# Substitutions in a nanobody designed against a NUDIX hydrolase

The target, a NUDIX hydrolase from Alphaproteobacteria: MRRCGEAPLKGVAYRDRPGAYGVLLLDGDVLLAAQNGALLLPGGGIDPGESPVRALHREVREETGWRIGAPARLAVFARYCWLPEYHYHARKVQHIYVARPIRPLGPPSEPDHVAVWMRAARAVDLLAVEGEARALEAALRRPRLSRP

The starting nanobody (VHH): EVQLVESGGGLVQPGGSLRLSCAASGFSFSDVQVIHWVRRAPGKGEELVARIIVEVSVTYYADSVKGRFTISADISKNTAYLQMNSLRVEDTAVYYCARTPFAGDGSLDISSFDHWGQGTLVTVSS

Computed backbone of the complex, before any changes:
Amino acid sequence: MRRCGEAPLKGVAYRDRPGAYGVLLLDGDVLLAAQNGALLLPGGGIDPGESPVRALHREVREETGWRIGAPARLAVFARYCWLPEYHYHARKVQHIYVARPIRPLGPPSEPDHVAVWMRAARAVDLLAVEGEARALEAALRRPRLSRP
Amino acid sequence: EVQLVESGGGLVQPGGSLRLSCAASGFSFSDVQVIHWVRRAPGKGEELVARIIVEVSVTYYADSVKGRFTISADISKNTAYLQMNSLRVEDTAVYYCARTPFAGDGSLDISSFDHWGQGTLVTVSS
């Protein structure tokens, strides 16, 4: 599995944290989440007993308020980070999907998240997470995955 | 050559306001830019005060300045600003602007900034 970002710190125990994240494309635009001044792919951790696809729908709804169409698998990568909300070091395993935003269902329910629409090609250079930027770039190179 | 030039510092009373400017040359805000304001108080380390992802106006503020400071950018003037309101004595510092091509993973890691201005002094004193 490809590692993106910083190497793990020496002597630090990391917990695996699998998650599902979406490259959410519509007509050359991408739907992102902004948190703490960073642009991110919408997504998050997979709950116990939850499928990755179910987690993706739930997290996109929570962070953006949008309903999405059936997702397609795109990529997977790992990154090492501190999770201040949960107070542990994580090896985040990010399962990346492509999906089409269908319609807004309401405001985001997660505090501190704001839905952001922008041109997908520009977002490649602005996403805070290297692996997420590479996944978006890959999706844009595959016309069948990036078309509505 | 890339340059960032800060201006607008000075002496101000507690409760007052200042507007800092960071004029950029050698690159354009219409390119992919993340602009930061960093401060260094006397005898203290560096603190990231604010950040803006210029194209989408996505901002970050340190807890110490939230609600009092506002970062902005004017692409047509190639200039970023820090509006500082309700100033306190503890805001006394040299303020620097700095840039990087993209935001890190929510990180406040100042070591990743590739170009820095010379700084402008803000003194808040009665």

The site centres on target residues Arg122 to Arg134, where a short loop, Leu127 to Val129, joins two helical segments. Beside it lie the Asn36–Gly37 turn and strand residues including Ala34, Leu39, Arg79, Val116 and Met118. Numbering is sequential along each chain, with no antibody scheme applied.

In the starting model, the nanobody's CDR1 rests Val32 against target Arg122 and Leu126. In CDR2, Ile53 touches target Leu39 and Leu126, Glu55 forms a salt bridge with target Arg122, Val56 meets target Met118, and Val58 and Tyr60 cover the turn. In CDR3, Phe102 lies against target Asp125, and Asp105 reaches target Arg79, Ala128 and Val129.

Nothing here is measured: the structures and their effects on binding are a prediction model's estimates, presumably sensible ones. Each variant is compared with its parent, the best design up to that point.

## 1. Arg51Thr

Arg51, in the binder's CDR2, only grazes target Gly37. Replacing it with threonine is predicted to be strongly deleterious, and the parent stays. The variant has no reliable pose, so there are no new contacts to read. A short, branched side chain may be unable to reach the turn, though so faint an original contact hardly explains the size of the loss.

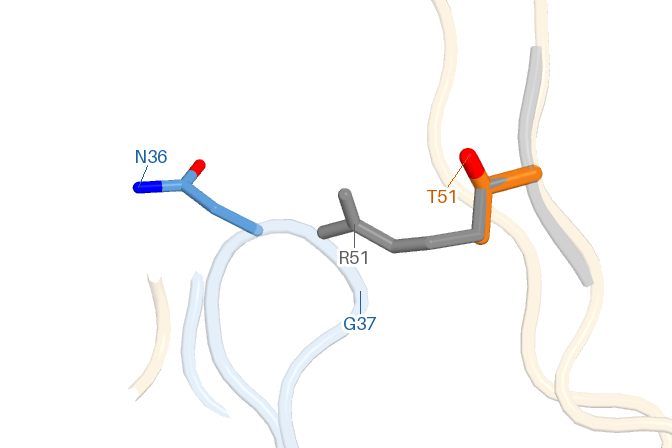
Arg51Thr laid onto the parent's pose, with the old side chain in gray, the new one in orange, and target Asn36 and Gly37 in blue. These views use one predicted model apiece and draw its polar contacts as dashes; the text follows the consensus of the predictions, so the two can differ.

## 2. Gly104Arg

In CDR3, Gly104 makes only glancing contact with target Ala38 and Ala128. With arginine here the modelled interface improves greatly, and this variant becomes the parent.

Arg104 hydrogen-bonds to the backbone of target Val124 and lies against Glu130, despite the like charge of target Arg134 nearby. Elsewhere, binder Ala103 gains a main-chain hydrogen bond with target Asp125 and contact with Leu126, binder Arg51 bonds to the backbone of target Gly37, and binder Tyr60 leaves target Asn36. Carbonyls at the end of a helix often lack partners, and a long side chain that donates hydrogen bonds to them probably helps anchor CDR3.

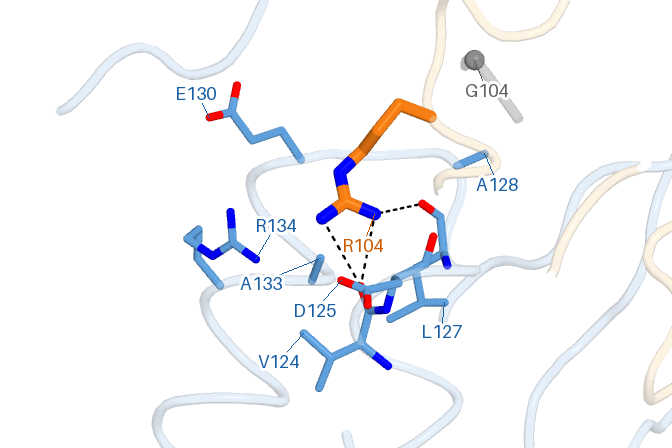
Gly104Arg with target Val124, Asp125, Glu130 and Arg134.

## 3. Asp105Leu

In this parent, binder Asp105 holds target Ala128 through a hydrogen bond between the two backbones. Leucine is predicted to be neutral and is not carried forward. It makes the same bond, which suggests that the main chain does the work in this setting.

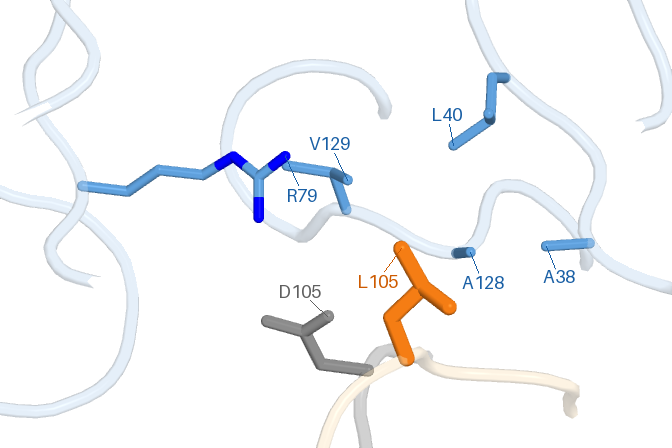
Asp105Leu with target Arg79, Ala128 and Val129.

## 4. Ala103Met

The binder's Ala103 sits against target Leu126 and shares a main-chain hydrogen bond with Asp125. Methionine is predicted to impair binding, so alanine stays. The main-chain bond survives, but the Leu126 contact goes, as does the bond from binder Arg104 to target Val124. The longer side chain probably keeps CDR3 from settling as closely.

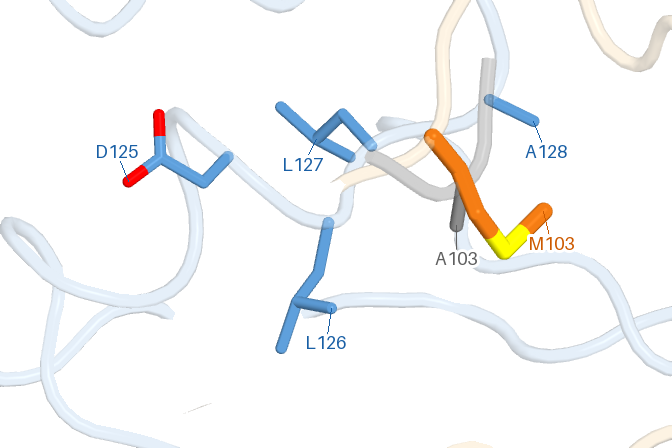
Ala103Met beside target Asp125 to Ala128.

## 5. Arg104Val

Binder Arg104 bonds to the backbone of target Val124 and rests on Glu130. With valine in its place, the modelled interface deteriorates sharply, and the parent is kept. Val104 merely brushes target Asp125, Leu127 and Ala128, presumably because it has neither the reach nor the hydrogen-bond donors of arginine's side chain.

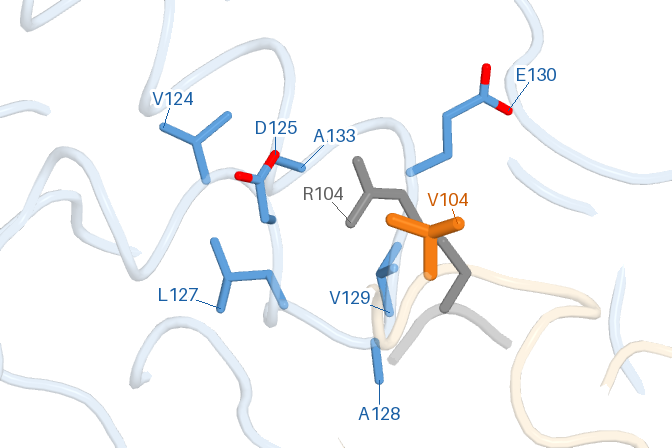
Arg104Val with target Val124, Asp125, Leu127, Ala128 and Glu130.

## 6. Arg104Tyr

The same arginine, with its contacts to target Val124 and Glu130, now becomes tyrosine. This substitution is predicted to weaken binding and is set aside. Tyr104 still lies against Glu130 and makes a main-chain bond with target Leu127, while binder Tyr60 regains target Asn36. The Val124 bond is missing, however. The ring seems to replace some of arginine's packing, which may be why it costs less than valine.

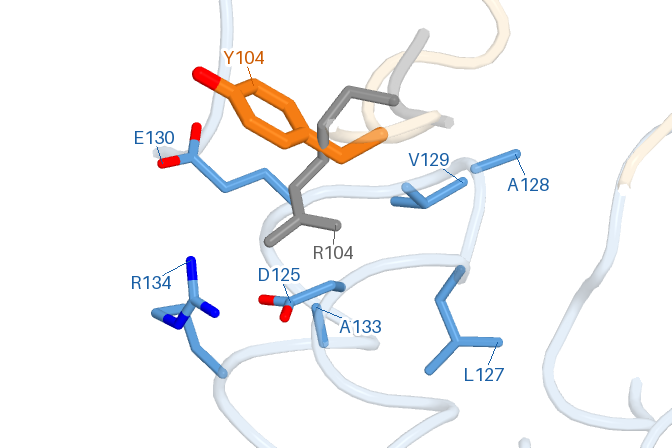
Arg104Tyr with target Leu127, Glu130 and Arg134.

## 7. Gln33Phe

Gln33, in CDR1, has no consistent contact with the target. Phenylalanine is predicted to be deleterious, and glutamine remains. The ring finds no lasting partner either, so the contacts do not explain this result.

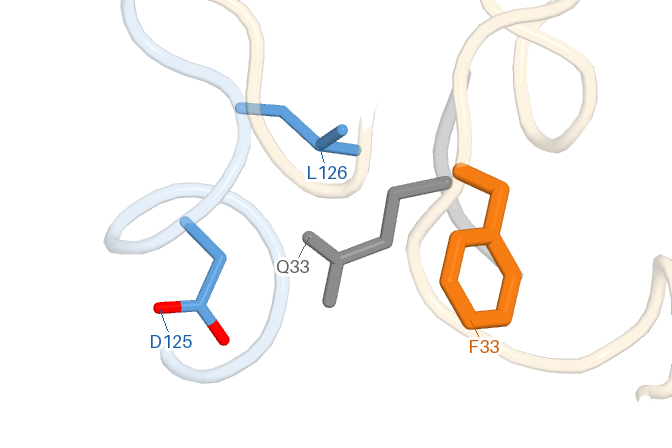
Gln33Phe with target Asp125 and Leu126.

## 8. Val56Asp

In the parent, Val56 of CDR2 covers target Val116 and Met118. Aspartate is predicted to impair binding severely and is dropped. The variant cannot be placed on the target with confidence. A likely reason is the cost of stripping water from a carboxylate to set it against two nonpolar side chains.

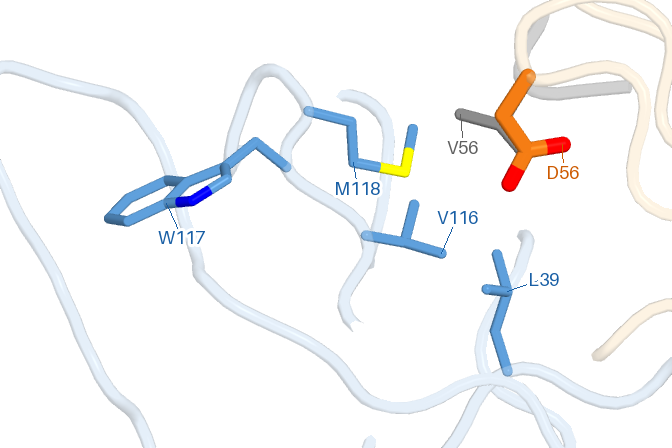
Val56Asp laid onto the parent's pose, with target Leu39, Val116, Trp117 and Met118.

## 9. Ile53Phe

Binder Ile53 spans target Leu39 and Leu126, linking the strand and helix sides of the site. The modelled interface deteriorates markedly with phenylalanine, so isoleucine stays.

The ring touches both leucines and target Gly37, and binder Val58 and Tyr60 pick up contacts too. But binder Arg51 and Val58 lose their hold on Gly37, and binder Ala103 loses its bond with target Asp125. The extra bulk appears to gain packing by displacing neighbours from their hydrogen bonds.

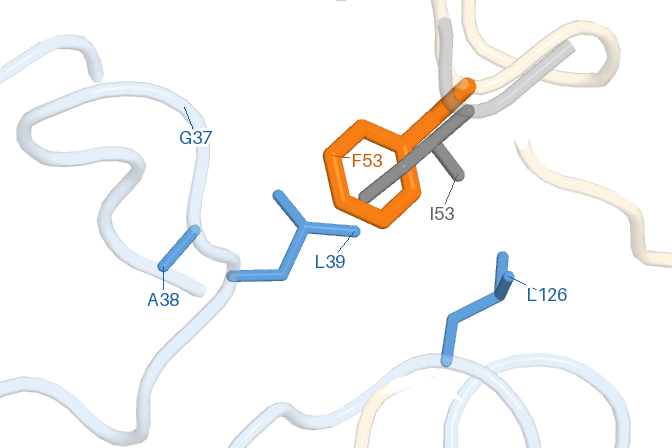
Ile53Phe with target Gly37, Ala38, Leu39 and Leu126.

## 10. Ile53Tyr

Tyrosine now replaces the isoleucine that touches target Leu39 and Leu126. It is predicted to be strongly deleterious, leaving the parent unchanged. No dependable pose emerges. As with phenylalanine, the ring may be too large, and it also brings a hydroxyl into a nonpolar spot.

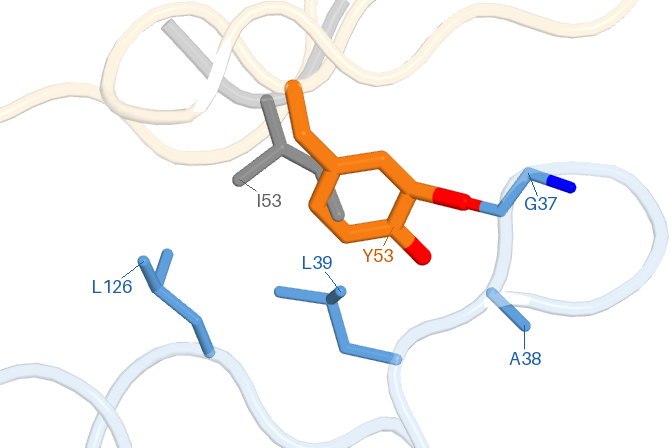
Ile53Tyr with target Gly37, Ala38, Leu39 and Leu126.

## 11. Leu108Phe

Leu108, in CDR3, has no consistent contact with the target. Phenylalanine is predicted to improve binding, and it joins Arg104 in the new parent.

Phe108 reaches target Gly37, where the lack of a side chain leaves backbone open for a flat ring to lie against. That gain apparently outweighs two losses: the main-chain bond from binder Ala103 to target Asp125, and the packing of binder Arg104 against target Glu130.

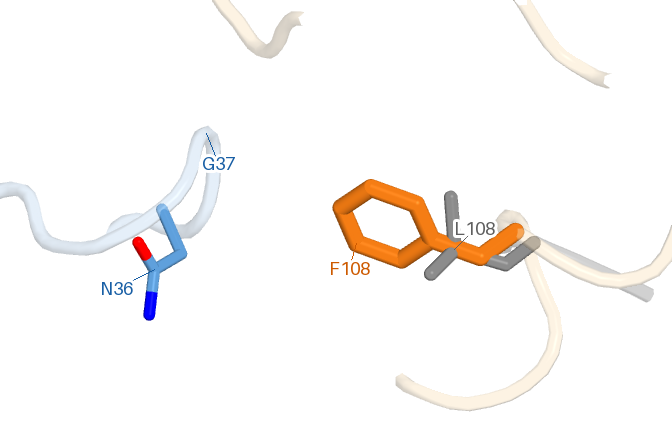
Leu108Phe with target Asn36 and Gly37.

## 12. Arg104Val

With Phe108 present, binder Arg104 bonds to the backbone of target Val124 and Leu127, still close to target Arg134. Valine is predicted to weaken binding greatly, and arginine is retained. Val104 only skims target Ala128, and binder Val58 loses target Leu39. Any relief from charge repulsion seems small beside the loss of the hydrogen bonds.

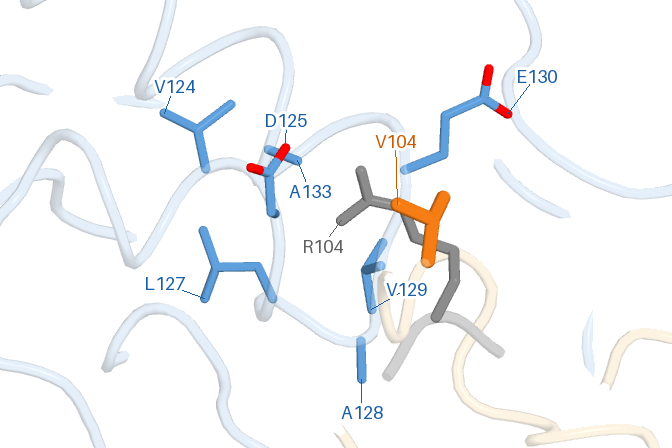
Arg104Val with target Val124, Leu127, Ala128 and Glu130.

## 13. Ala103Leu

The methyl group of binder Ala103 rests on target Leu126. Leucine is predicted to be highly deleterious and is not kept. Although larger, it makes only fleeting contact with target Asp125 to Ala128. Binder Arg104 loses its bond to target Leu127, and binder Val58 leaves target Leu39. As with methionine, the likely trouble is too little room.

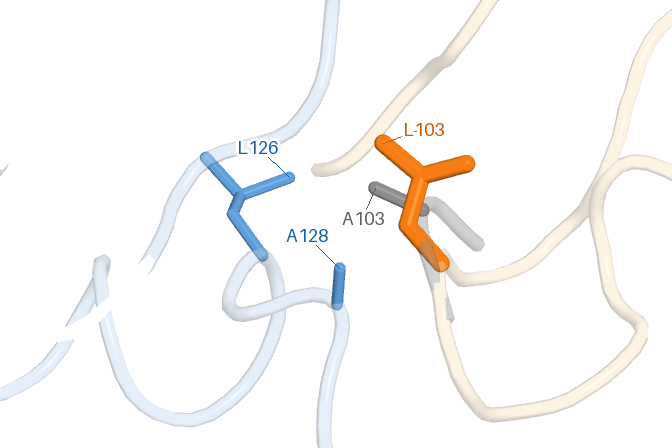
Ala103Leu with target Leu126 and Ala128.

## 14. Ile53Leu

Binder Ile53, still against target Leu39 and Leu126, is exchanged for its isomer. The modelled interface deteriorates steeply, and the parent stands.

Leu53 keeps Leu39, but both it and binder Ala103 lose Leu126. New contacts from binder Arg104 and Asp105 to target Glu130 do not compensate. Since size and hydrophobicity hardly change, this result and the two aromatic ones suggest that the position depends on isoleucine's particular shape.

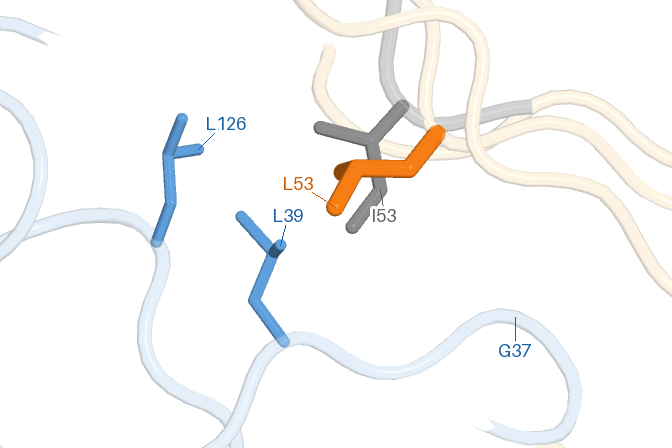
Ile53Leu with target Gly37, Leu39 and Leu126.

## 15. Asp105Leu

In the current parent, binder Asp105 has a salt bridge with target Arg79 as well as its main-chain bond with Ala128. Leucine is predicted to strengthen binding, and this variant becomes the parent.

Leu105 gives up the salt bridge, keeps the bond and adds packing against Ala128. Binder Val56 trades target Val116 for Leu126, binder Arg104 returns to target Glu130, and binder Ile53 loses target Leu39. Nonpolar contact may be worth more here than the ion pair. The same substitution is predicted to be neutral before Phe108 is present, so its value seems to depend on the rest of CDR3.

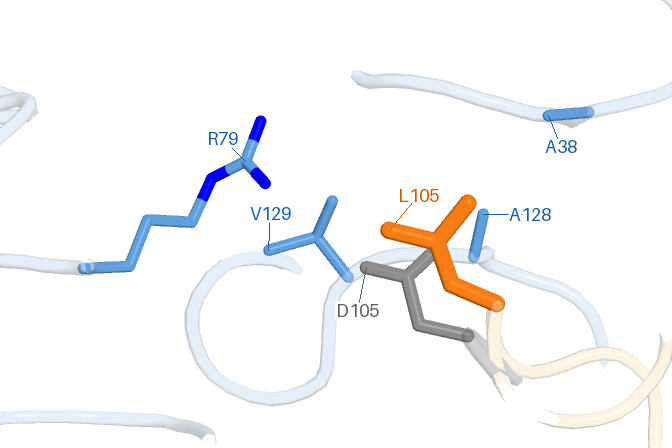
Asp105Leu with target Ala38, Arg79, Ala128 and Val129.

## 16. Ala103Arg

Binder Ala103 again has target Leu126 as its partner. Arginine is predicted to impair binding severely, so alanine stays. Arg103 finds no stable contact, and the nanobody shifts on the target. Some contacts return, including binder Phe102 with target Asp125, but binder Glu55 and Val56 leave Leu126, and binder Arg104 loses its bond to target Val124. A large side chain probably cannot fit without moving the loop.

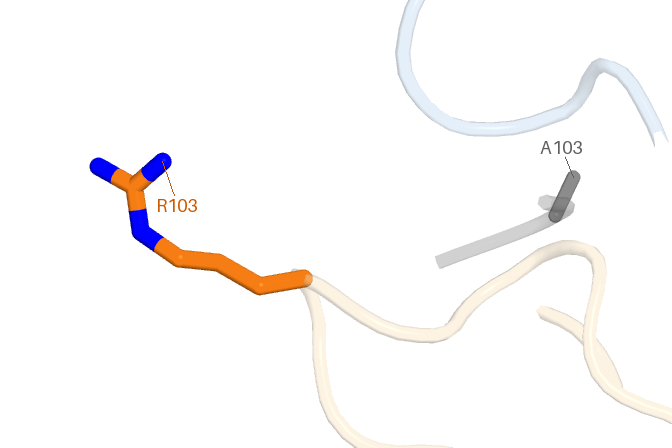
Ala103Arg, with the parent laid onto the variant's pose and no target residue near enough to draw.

## 17. Arg51Lys

Binder Arg51 hydrogen-bonds to the backbone of target Gly37. With lysine, the modelled interface deteriorates greatly, and the parent is kept. Lys51 scarcely reaches Gly37. Binder Glu55, Val56 and Ala103 all lose target Leu126, although CDR2 regains packing with target Leu39, Val116 and Arg122. Taken with threonine, this suggests that charge alone is not enough, and that arginine's length and guanidinium group matter.

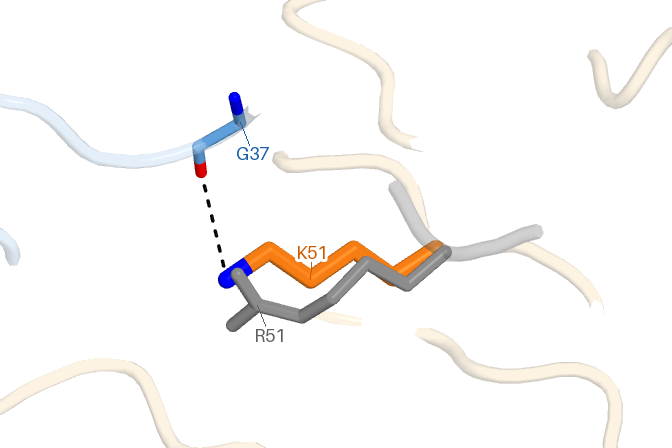
Arg51Lys with target Gly37.

## 18. Arg104Trp

Binder Arg104 now bonds to the backbone of target Val124, Asp125 and Leu127, and both touches and forms a salt bridge with target Glu130. Tryptophan is predicted to be strongly deleterious and is not adopted.

Trp104 keeps a bond to Val124, makes a main-chain bond with Leu127, and spreads over target Asp125, Ala128, Val129, Glu130 and Ala133. The salt bridge and the Asp125 bond disappear, however, along with the bond from binder Leu105 to Ala128. Binder Glu55 and Val56 also leave target Leu126. Broad packing appears to be a poor substitute for arginine's polar network.

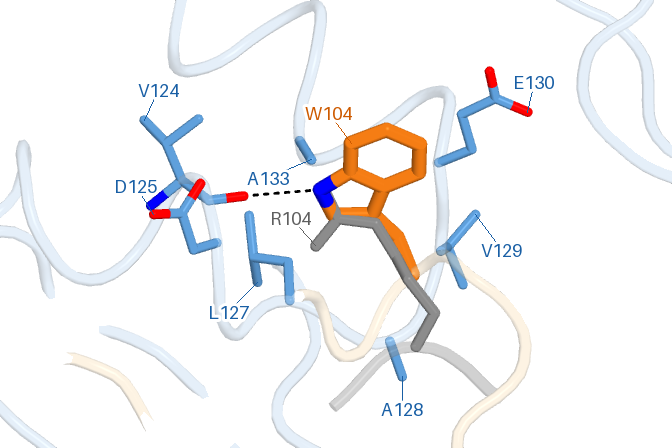
Arg104Trp with target Val124, Asp125, Leu127 to Glu130, and Ala133.

## The best design and what the target wants

The best design carries Gly104Arg + Asp105Leu + Leu108Phe. Its interface is modelled with confidence, and it is predicted to bind much better than the start.

Its sequence: EVQLVESGGGLVQPGGSLRLSCAASGFSFSDVQVIHWVRRAPGKGEELVARIIVEVSVTYYADSVKGRFTISADISKNTAYLQMNSLRVEDTAVYYCARTPFARLGSFDISSFDHWGQGTLVTVSS

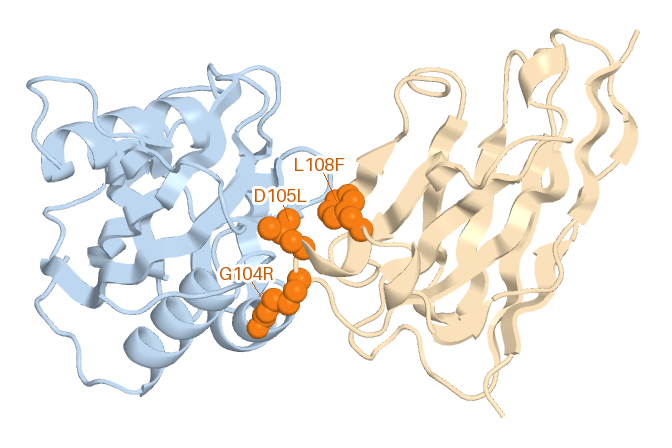
The whole final complex, with the target in pale blue, the binder in pale orange and the side chains that differ from the start as orange spheres.

The predictions favor a binder that hydrogen-bonds to the target's backbone on both sides of the site. Binder Arg104 does this at target Val124, Asp125 and Leu127 while pairing with Glu130, and binder Arg51 does it at target Gly37. No alternative tried matches arginine at either position.

Between these anchors, the models favor compact side chains around target Leu39, Met118 and Leu126: alanine at binder position 103, isoleucine at 53 and a nonpolar valine at 56. Larger nonpolar groups suit position 108, where phenylalanine covers target Gly37, and position 105, where leucine meets target Ala128 once Phe108 is present.

The predictions argue against bulk at binder position 103, rings or altered branching at 53, a negative charge at 56 and phenylalanine at 33. Even conservative substitutions can be costly here, and added packing tends not to pay when it disturbs the hydrogen bonds of the two arginines.